The target was the ribonuclease P protein component from Campylobacter majalis: MGFESLKDSKEFSLVYKEAKKWHSDVCVLFYKPSQENKIAVVASKKVGKAVVRNKSKRLLKSAFVSIARDGLVSQGTYVMIAKGGLDNFSFVNILKSLKWSMKKLGCLR

The starting binder was a nanobody (VHH): DVQLQASGGGSVQAGGSLRLSCVASQNISSAKSVGWYRQVPGSQRERVALIDDDLPLYAGSVEGRFTISRDNAKNSIYLQMNNLKPEDSAVYYCRADLGKEYWGQGTQVTVSS

Here is the predicted structure of the unmutated complex.
Amino acid sequence: MGFESLKDSKEFSLVYKEAKKWHSDVCVLFYKPSQENKIAVVASKKVGKAVVRNKSKRLLKSAFVSIARDGLVSQGTYVMIAKGGLDNFSFVNILKSLKWSMKKLGCLR
Amino acid sequence: DVQLQASGGGSVQAGGSLRLSCVASQNISSAKSVGWYRQVPGSQRERVALIDDDLPLYAGSVEGRFTISRDNAKNSIYLQMNNLKPEDSAVYYCRADLGKEYWGQGTQVTVSS
């Protein structure tokens, strides 16, 4: 299952305003059902310096891709906002947390 | 107002064990997440272990060595720390998220080589 980058600012605004969301200690996950599969990972300066922000985005994207590759995710638009300190969790724990958030949002098949 | 009281810190040789306890002044069974953080002077507080909506999560540096648990009947959060290393030395703080964050006062853990 392939996902394209979400780039449209209007679509980001719609997701933030209308999508279901779940807060975890790893990230805030937004999910909006859609005919297209789109993903974005966001890390603000609150997460840390550029190196930490980029690592955090890569970890979340890799976790999402892993779950999506297993065919476990619903079609739609996903936005993940990284929380500070997620880079000191193991990848296994990031995966567990993201799966849990998806389960809570009803987007884990 | 919730008050958290951390205890169980102390000095131990590398390879040893400690068990931290955190007792809440009132019921915390509804907390979104509870957990333990640690801080070394001059650094930011870092996540160590937490229970996020019943899901235990661990920092990579402690996975396999530390175990977090909670006892809702006793309003308590625990951290079992095994195979301690000098780099685990820090002040350990418990935390509960009940819409507002509540923090314990901290308990010092010192691990000598």

The site comprised target W22 and H23 in a strand, the adjoining S24–V26 loop, and loop and helical residues between K83 and K104. Numbering is sequential along each chain. All structures and effects on binding were computational predictions, and none was measured experimentally. Each variant was built on the best design so far, termed the template.

P56N altered a CDR2 proline whose backbone hydrogen-bonded to target K96. The substitution was expected to lower affinity, and the variant could not be placed reliably on the target. Asparagine can make the same backbone bond, so proline's rigidity may have held the loop in position.

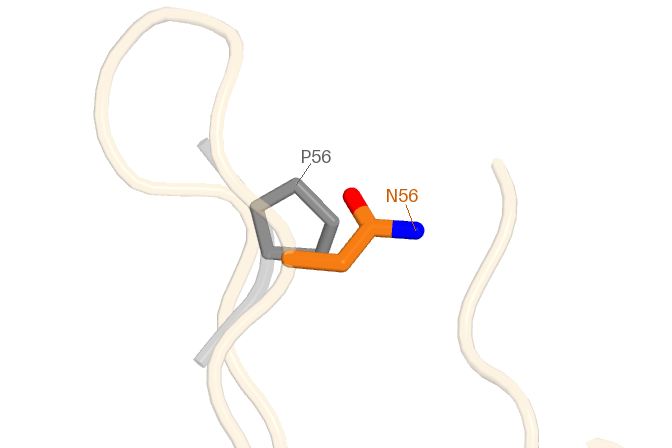
P56N is shown with the old side chain gray and the new one orange, and no target residue (otherwise blue) near enough to draw. Here and below, any dashes link polar atoms that lie close in one sampled model; the text goes by what most predictions agree on, which may be fewer bonds.

K32G removed a CDR1 side chain that lay against target H23 and hydrogen-bonded to its backbone. Per the model, it probably impaired recognition severely. No dependable binding mode emerged, perhaps because glycine lost these contacts and loosened the loop.

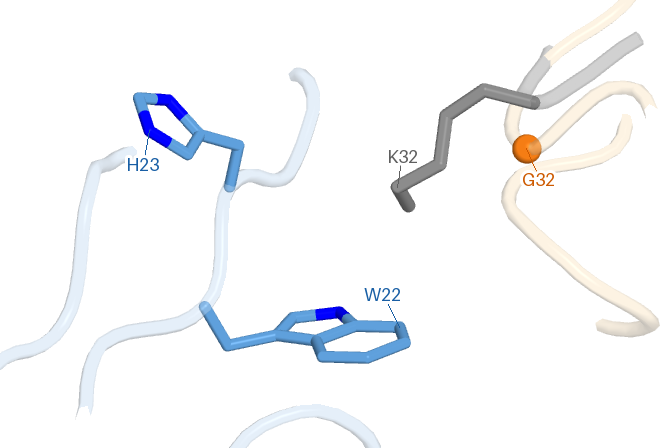
K32G is shown with target W22 and H23.

D52R reversed the charge of a CDR2 aspartate that touched target S24 and D25 and hydrogen-bonded to the D25 backbone, despite their like charges. Placed in the template, it shifted predicted binding very unfavorably, leaving the complex uncertain. Although arginine complements D25 in charge, it was probably too bulky and could not accept the backbone hydrogen bond.

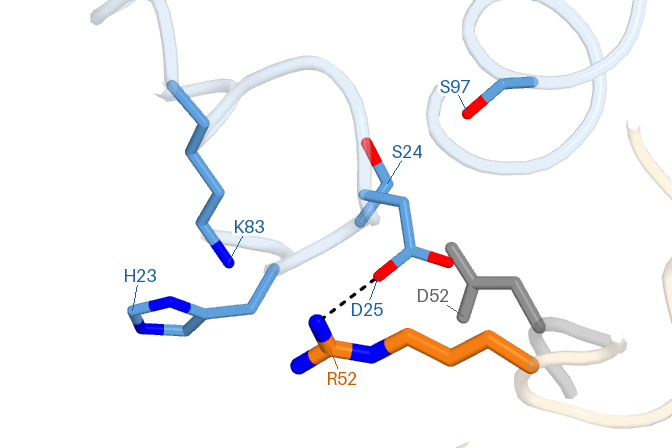
D52R is shown with target H23, S24, D25, K83 and S97.

D53R replaced the next CDR2 aspartate, which contacted target W22, hydrogen-bonded to W100 and formed a salt bridge with K104. The variant was predicted to bind about equally and was not retained. R53 lay against W100 and hydrogen-bonded to the H23 backbone, while binder D52 and D54 gained contacts with W100. These gains apparently offset the loss of the K104 bridge, binder K32's bond to H23 and binder R95's salt bridge with D25.

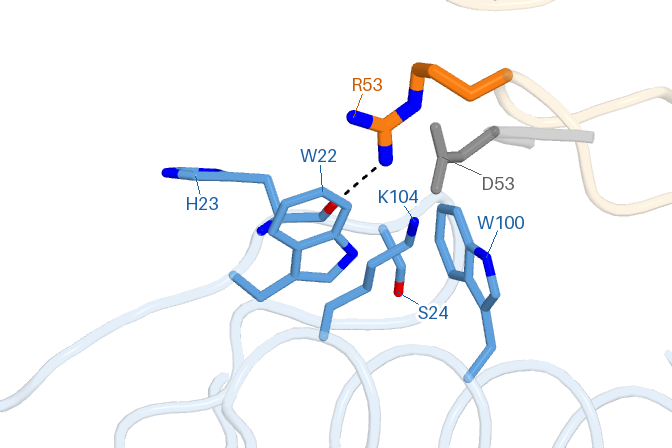
D53R is shown with target W22, H23, S24, W100 and K104.

L50E introduced an acid where a CDR2 leucine rested against target D25 and F89. It was expected to lower affinity. No clear pose was obtained, plausibly because a carboxylate would repel D25 and suit the nonpolar F89 ring poorly.

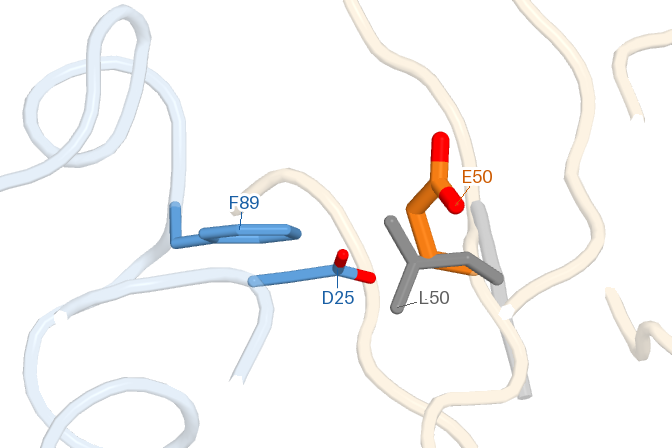
L50E is shown with target D25 and F89.

D52S put a small, neutral residue in place of the aspartate that met target S24 and the D25 backbone. Per the model, it probably impaired recognition greatly, and the new contacts could not be assigned. Any relief of charge repulsion seemed to matter less than losing the aspartate's fit.

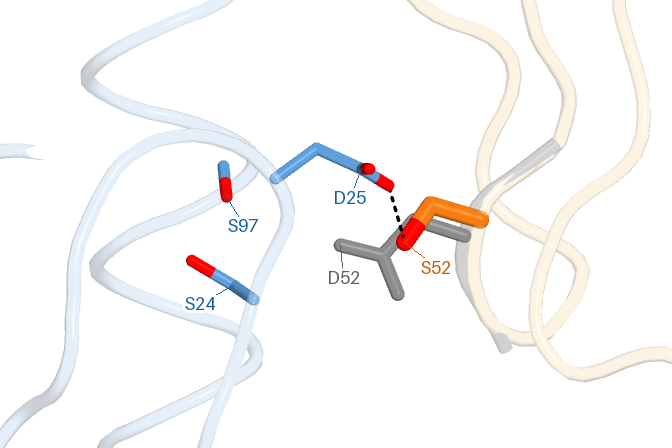
D52S is shown with target S24, D25 and S97.

A59S added a hydroxyl to a CDR2 residue that only grazed target N88. In the template, it left predicted binding where it was and was not kept. Serine brushed N88 and F89, probably too lightly to matter.

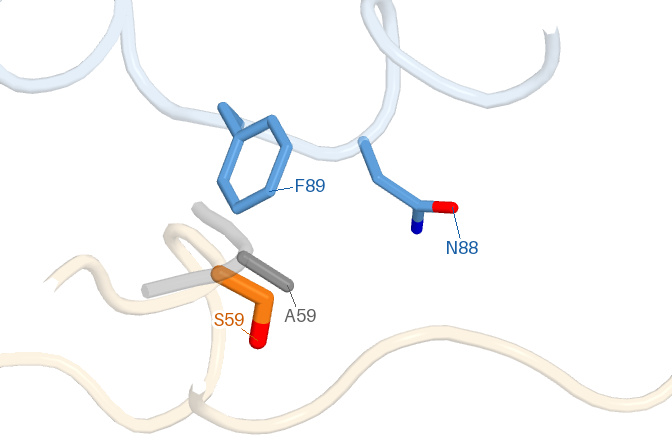
A59S is shown with target N88 and F89.

K32R changed the CDR1 lysine that contacted target H23 and its backbone. The variant was predicted to bind better and became the template. R32 gave up the backbone bond but lay along H23 and S24 and formed a salt bridge with D25. The longer reach and broad charged group of arginine probably allowed this pairing, outweighing its proximity to the positive target K83.

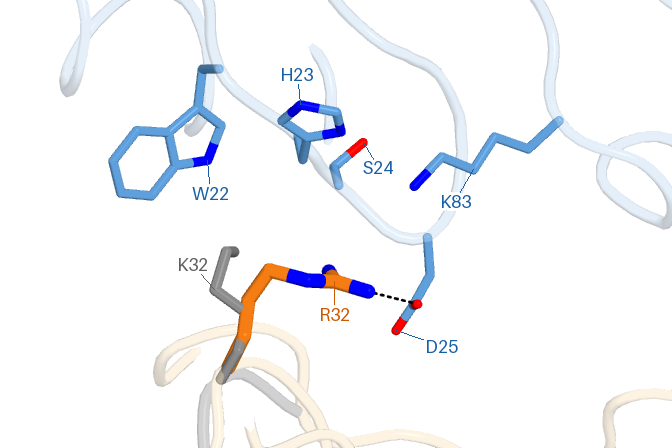
K32R is shown with target W22, H23, S24, D25 and K83.

Y58I replaced a CDR2 tyrosine whose backbone hydrogen-bonded to target N93. It was expected to leave affinity intact and was not adopted. I58 made the same bond, consistent with a contact that did not need the aromatic ring.

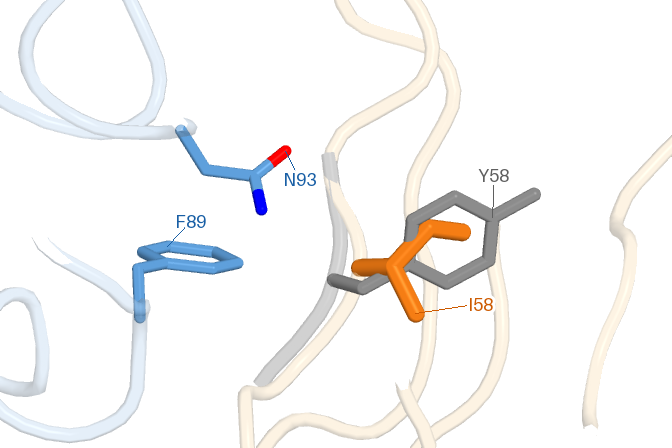
Y58I is shown with target F89 and N93.

D52E lengthened by one methylene the side chain that touched target S24 and bonded to the D25 backbone. Per the model, it probably weakened recognition sharply, and no reliable complex resulted. Because the charge was conserved, the position of the carboxylate appeared critical.

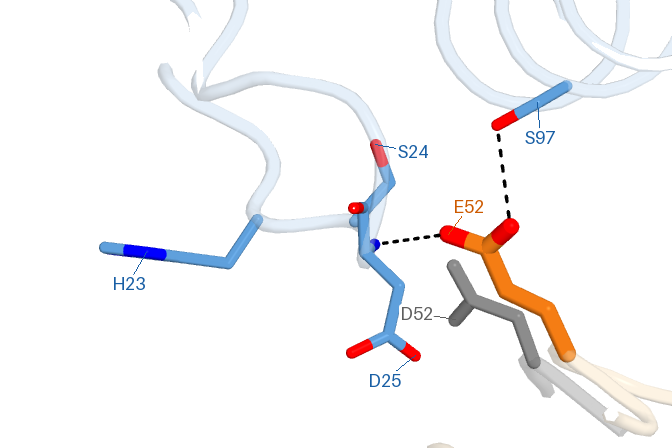
D52E is shown with target H23, S24, D25 and S97.

E101D shortened a CDR3 residue that had no persistent contact with the target. Introduced into the template, it left computed binding essentially unchanged and was set aside. D101 also made no lasting contact, which probably explained the tolerance.

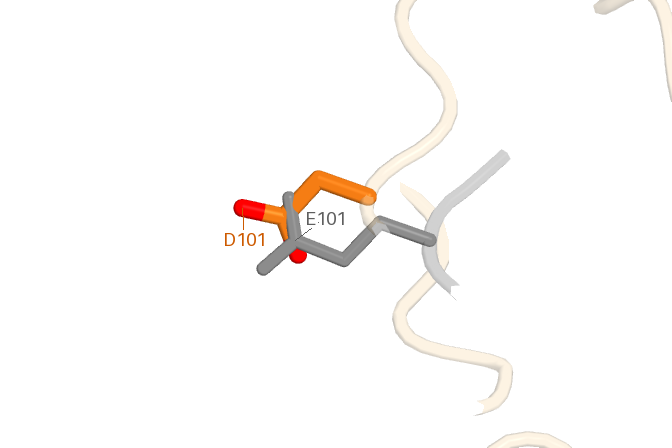
E101D is shown with no target residue close enough to draw.

L57V trimmed a CDR2 leucine seated against target F89, N93 and S97. The variant was predicted to bind far worse, and its placement was uncertain. The shorter, β-branched valine probably could not span this surface.

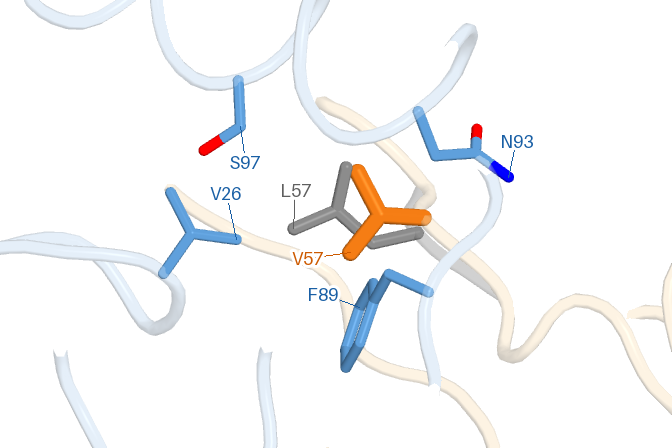
L57V is shown with target V26, F89, N93 and S97.

L50F placed an aromatic ring in CDR2, where the leucine of the current template touched only target D25. It was expected to raise affinity substantially and joined K32R in the template. F50 contacted both D25 and F89, and binder framework residue R47 now lay against D25, gaining a salt bridge and a hydrogen bond to its backbone. The larger nonpolar ring probably filled space beside F89 and may have helped position R47.

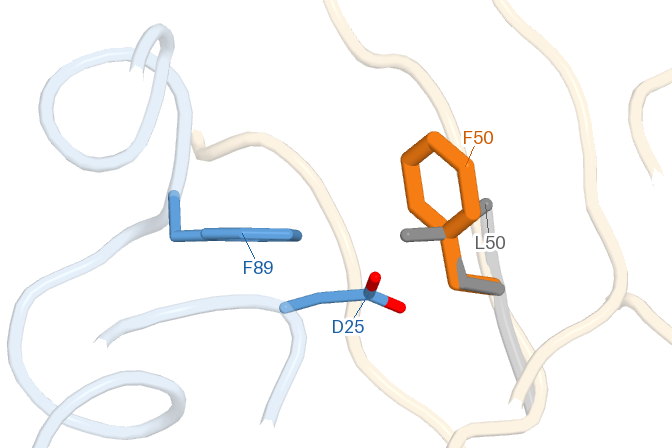
L50F is shown with target D25 and F89.

R32N exchanged the CDR1 arginine, which lay along target H23 and S24 and paired with D25, for a neutral amide. Per the model, it probably impaired recognition severely, with no well-defined pose. Asparagine lacked the length and positive charge shared by lysine and arginine, a likely cause that also fitted the glycine result.

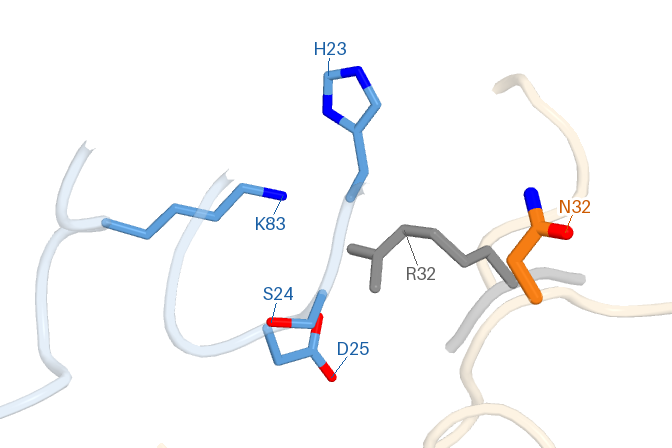
R32N is shown with target H23, S24, D25 and K83.

D52G removed the side chain that met target S24 and hydrogen-bonded to the D25 backbone. Placed in the template, it shifted predicted binding very unfavorably and yielded no trustworthy interface. Together with the arginine, serine and glutamate variants, this suggested a need for aspartate's particular size and hydrogen-bonding geometry.

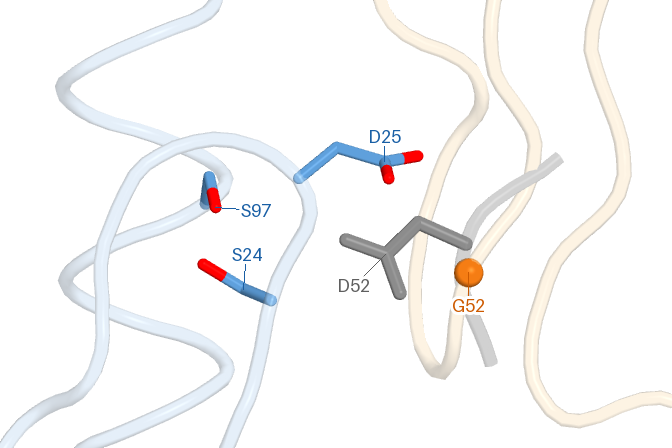
D52G, laid onto the earlier design's pose, is shown with target S24, D25 and S97.

L55F enlarged a CDR2 leucine that rested on target K96 and W100. The variant was predicted to bind far worse, and its contacts remained unresolved. The rigid ring may have been too large for a space that leucine already filled.

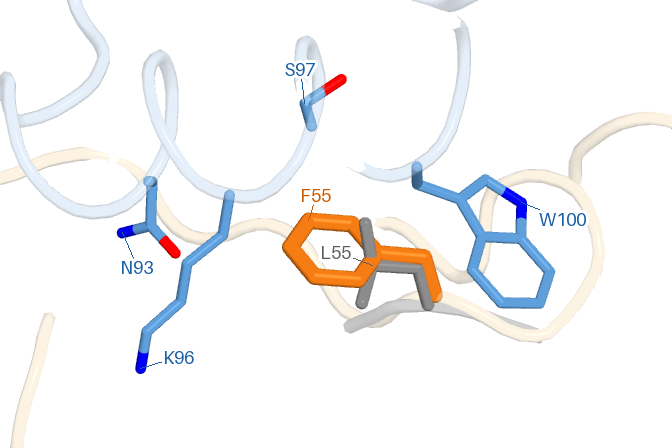
L55F is shown with target N93, K96, S97 and W100.

D53E extended the CDR2 aspartate that lay against target W22 and W100, hydrogen-bonded to W100 and paired with K104. It was expected to lower affinity greatly, and no convincing pose was found. The extra length may have displaced the carboxylate, although the contacts did not fully explain why arginine had been tolerated in an earlier template.

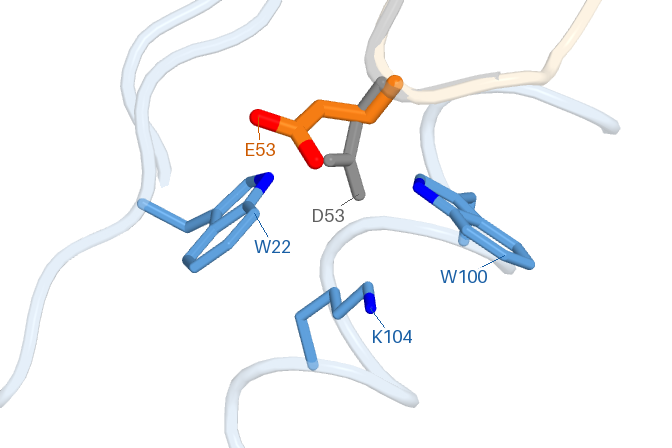
D53E is shown with target W22, W100 and K104.

The best design carried K32R and L50F and was predicted, with a confidently modeled interface, to bind far better than the starting nanobody: DVQLQASGGGSVQAGGSLRLSCVASQNISSARSVGWYRQVPGSQRERVAFIDDDLPLYAGSVEGRFTISRDNAKNSIYLQMNNLKPEDSAVYYCRADLGKEYWGQGTQVTVSS

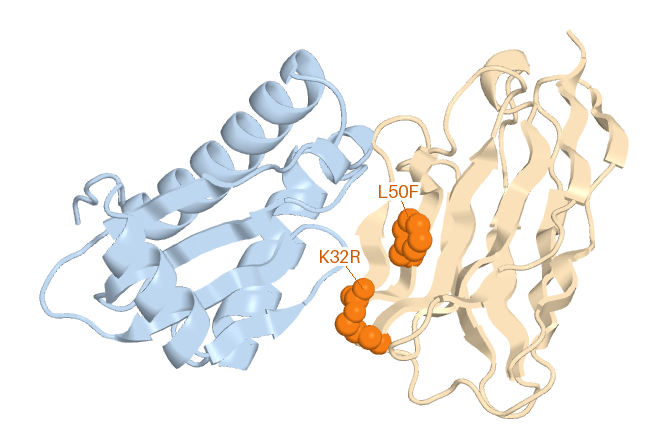
The final complex is shown with the target pale blue, the binder pale orange and the substituted side chains R32 and F50 as orange spheres.

Overall, the predictions favored a binder that surrounded target D25 with positive and polar groups. Arginine was the best residue tried at binder position 32, and S33, R47 and R95 also engaged D25, although they were not varied. The surface from target F89 to W100 suited nonpolar side chains of specific size: phenylalanine at binder position 50 and leucine at 55 and 57, with proline between the leucines. Aspartate was strongly preferred at binder position 52, against the D25 backbone, and suited position 53, beside target W100 and K104, where arginine was comparable in the starting design.

The substitutions tried at binder positions 58, 59 and 101 made little predicted difference. The predictions disfavored short neutral residues at 32, an acid at 50, every tested replacement at 52, glutamate at 53, phenylalanine at 55, asparagine at 56 and valine at 57. At this site, conserving charge or hydrophobicity appeared insufficient unless the side chain's length and shape also fitted.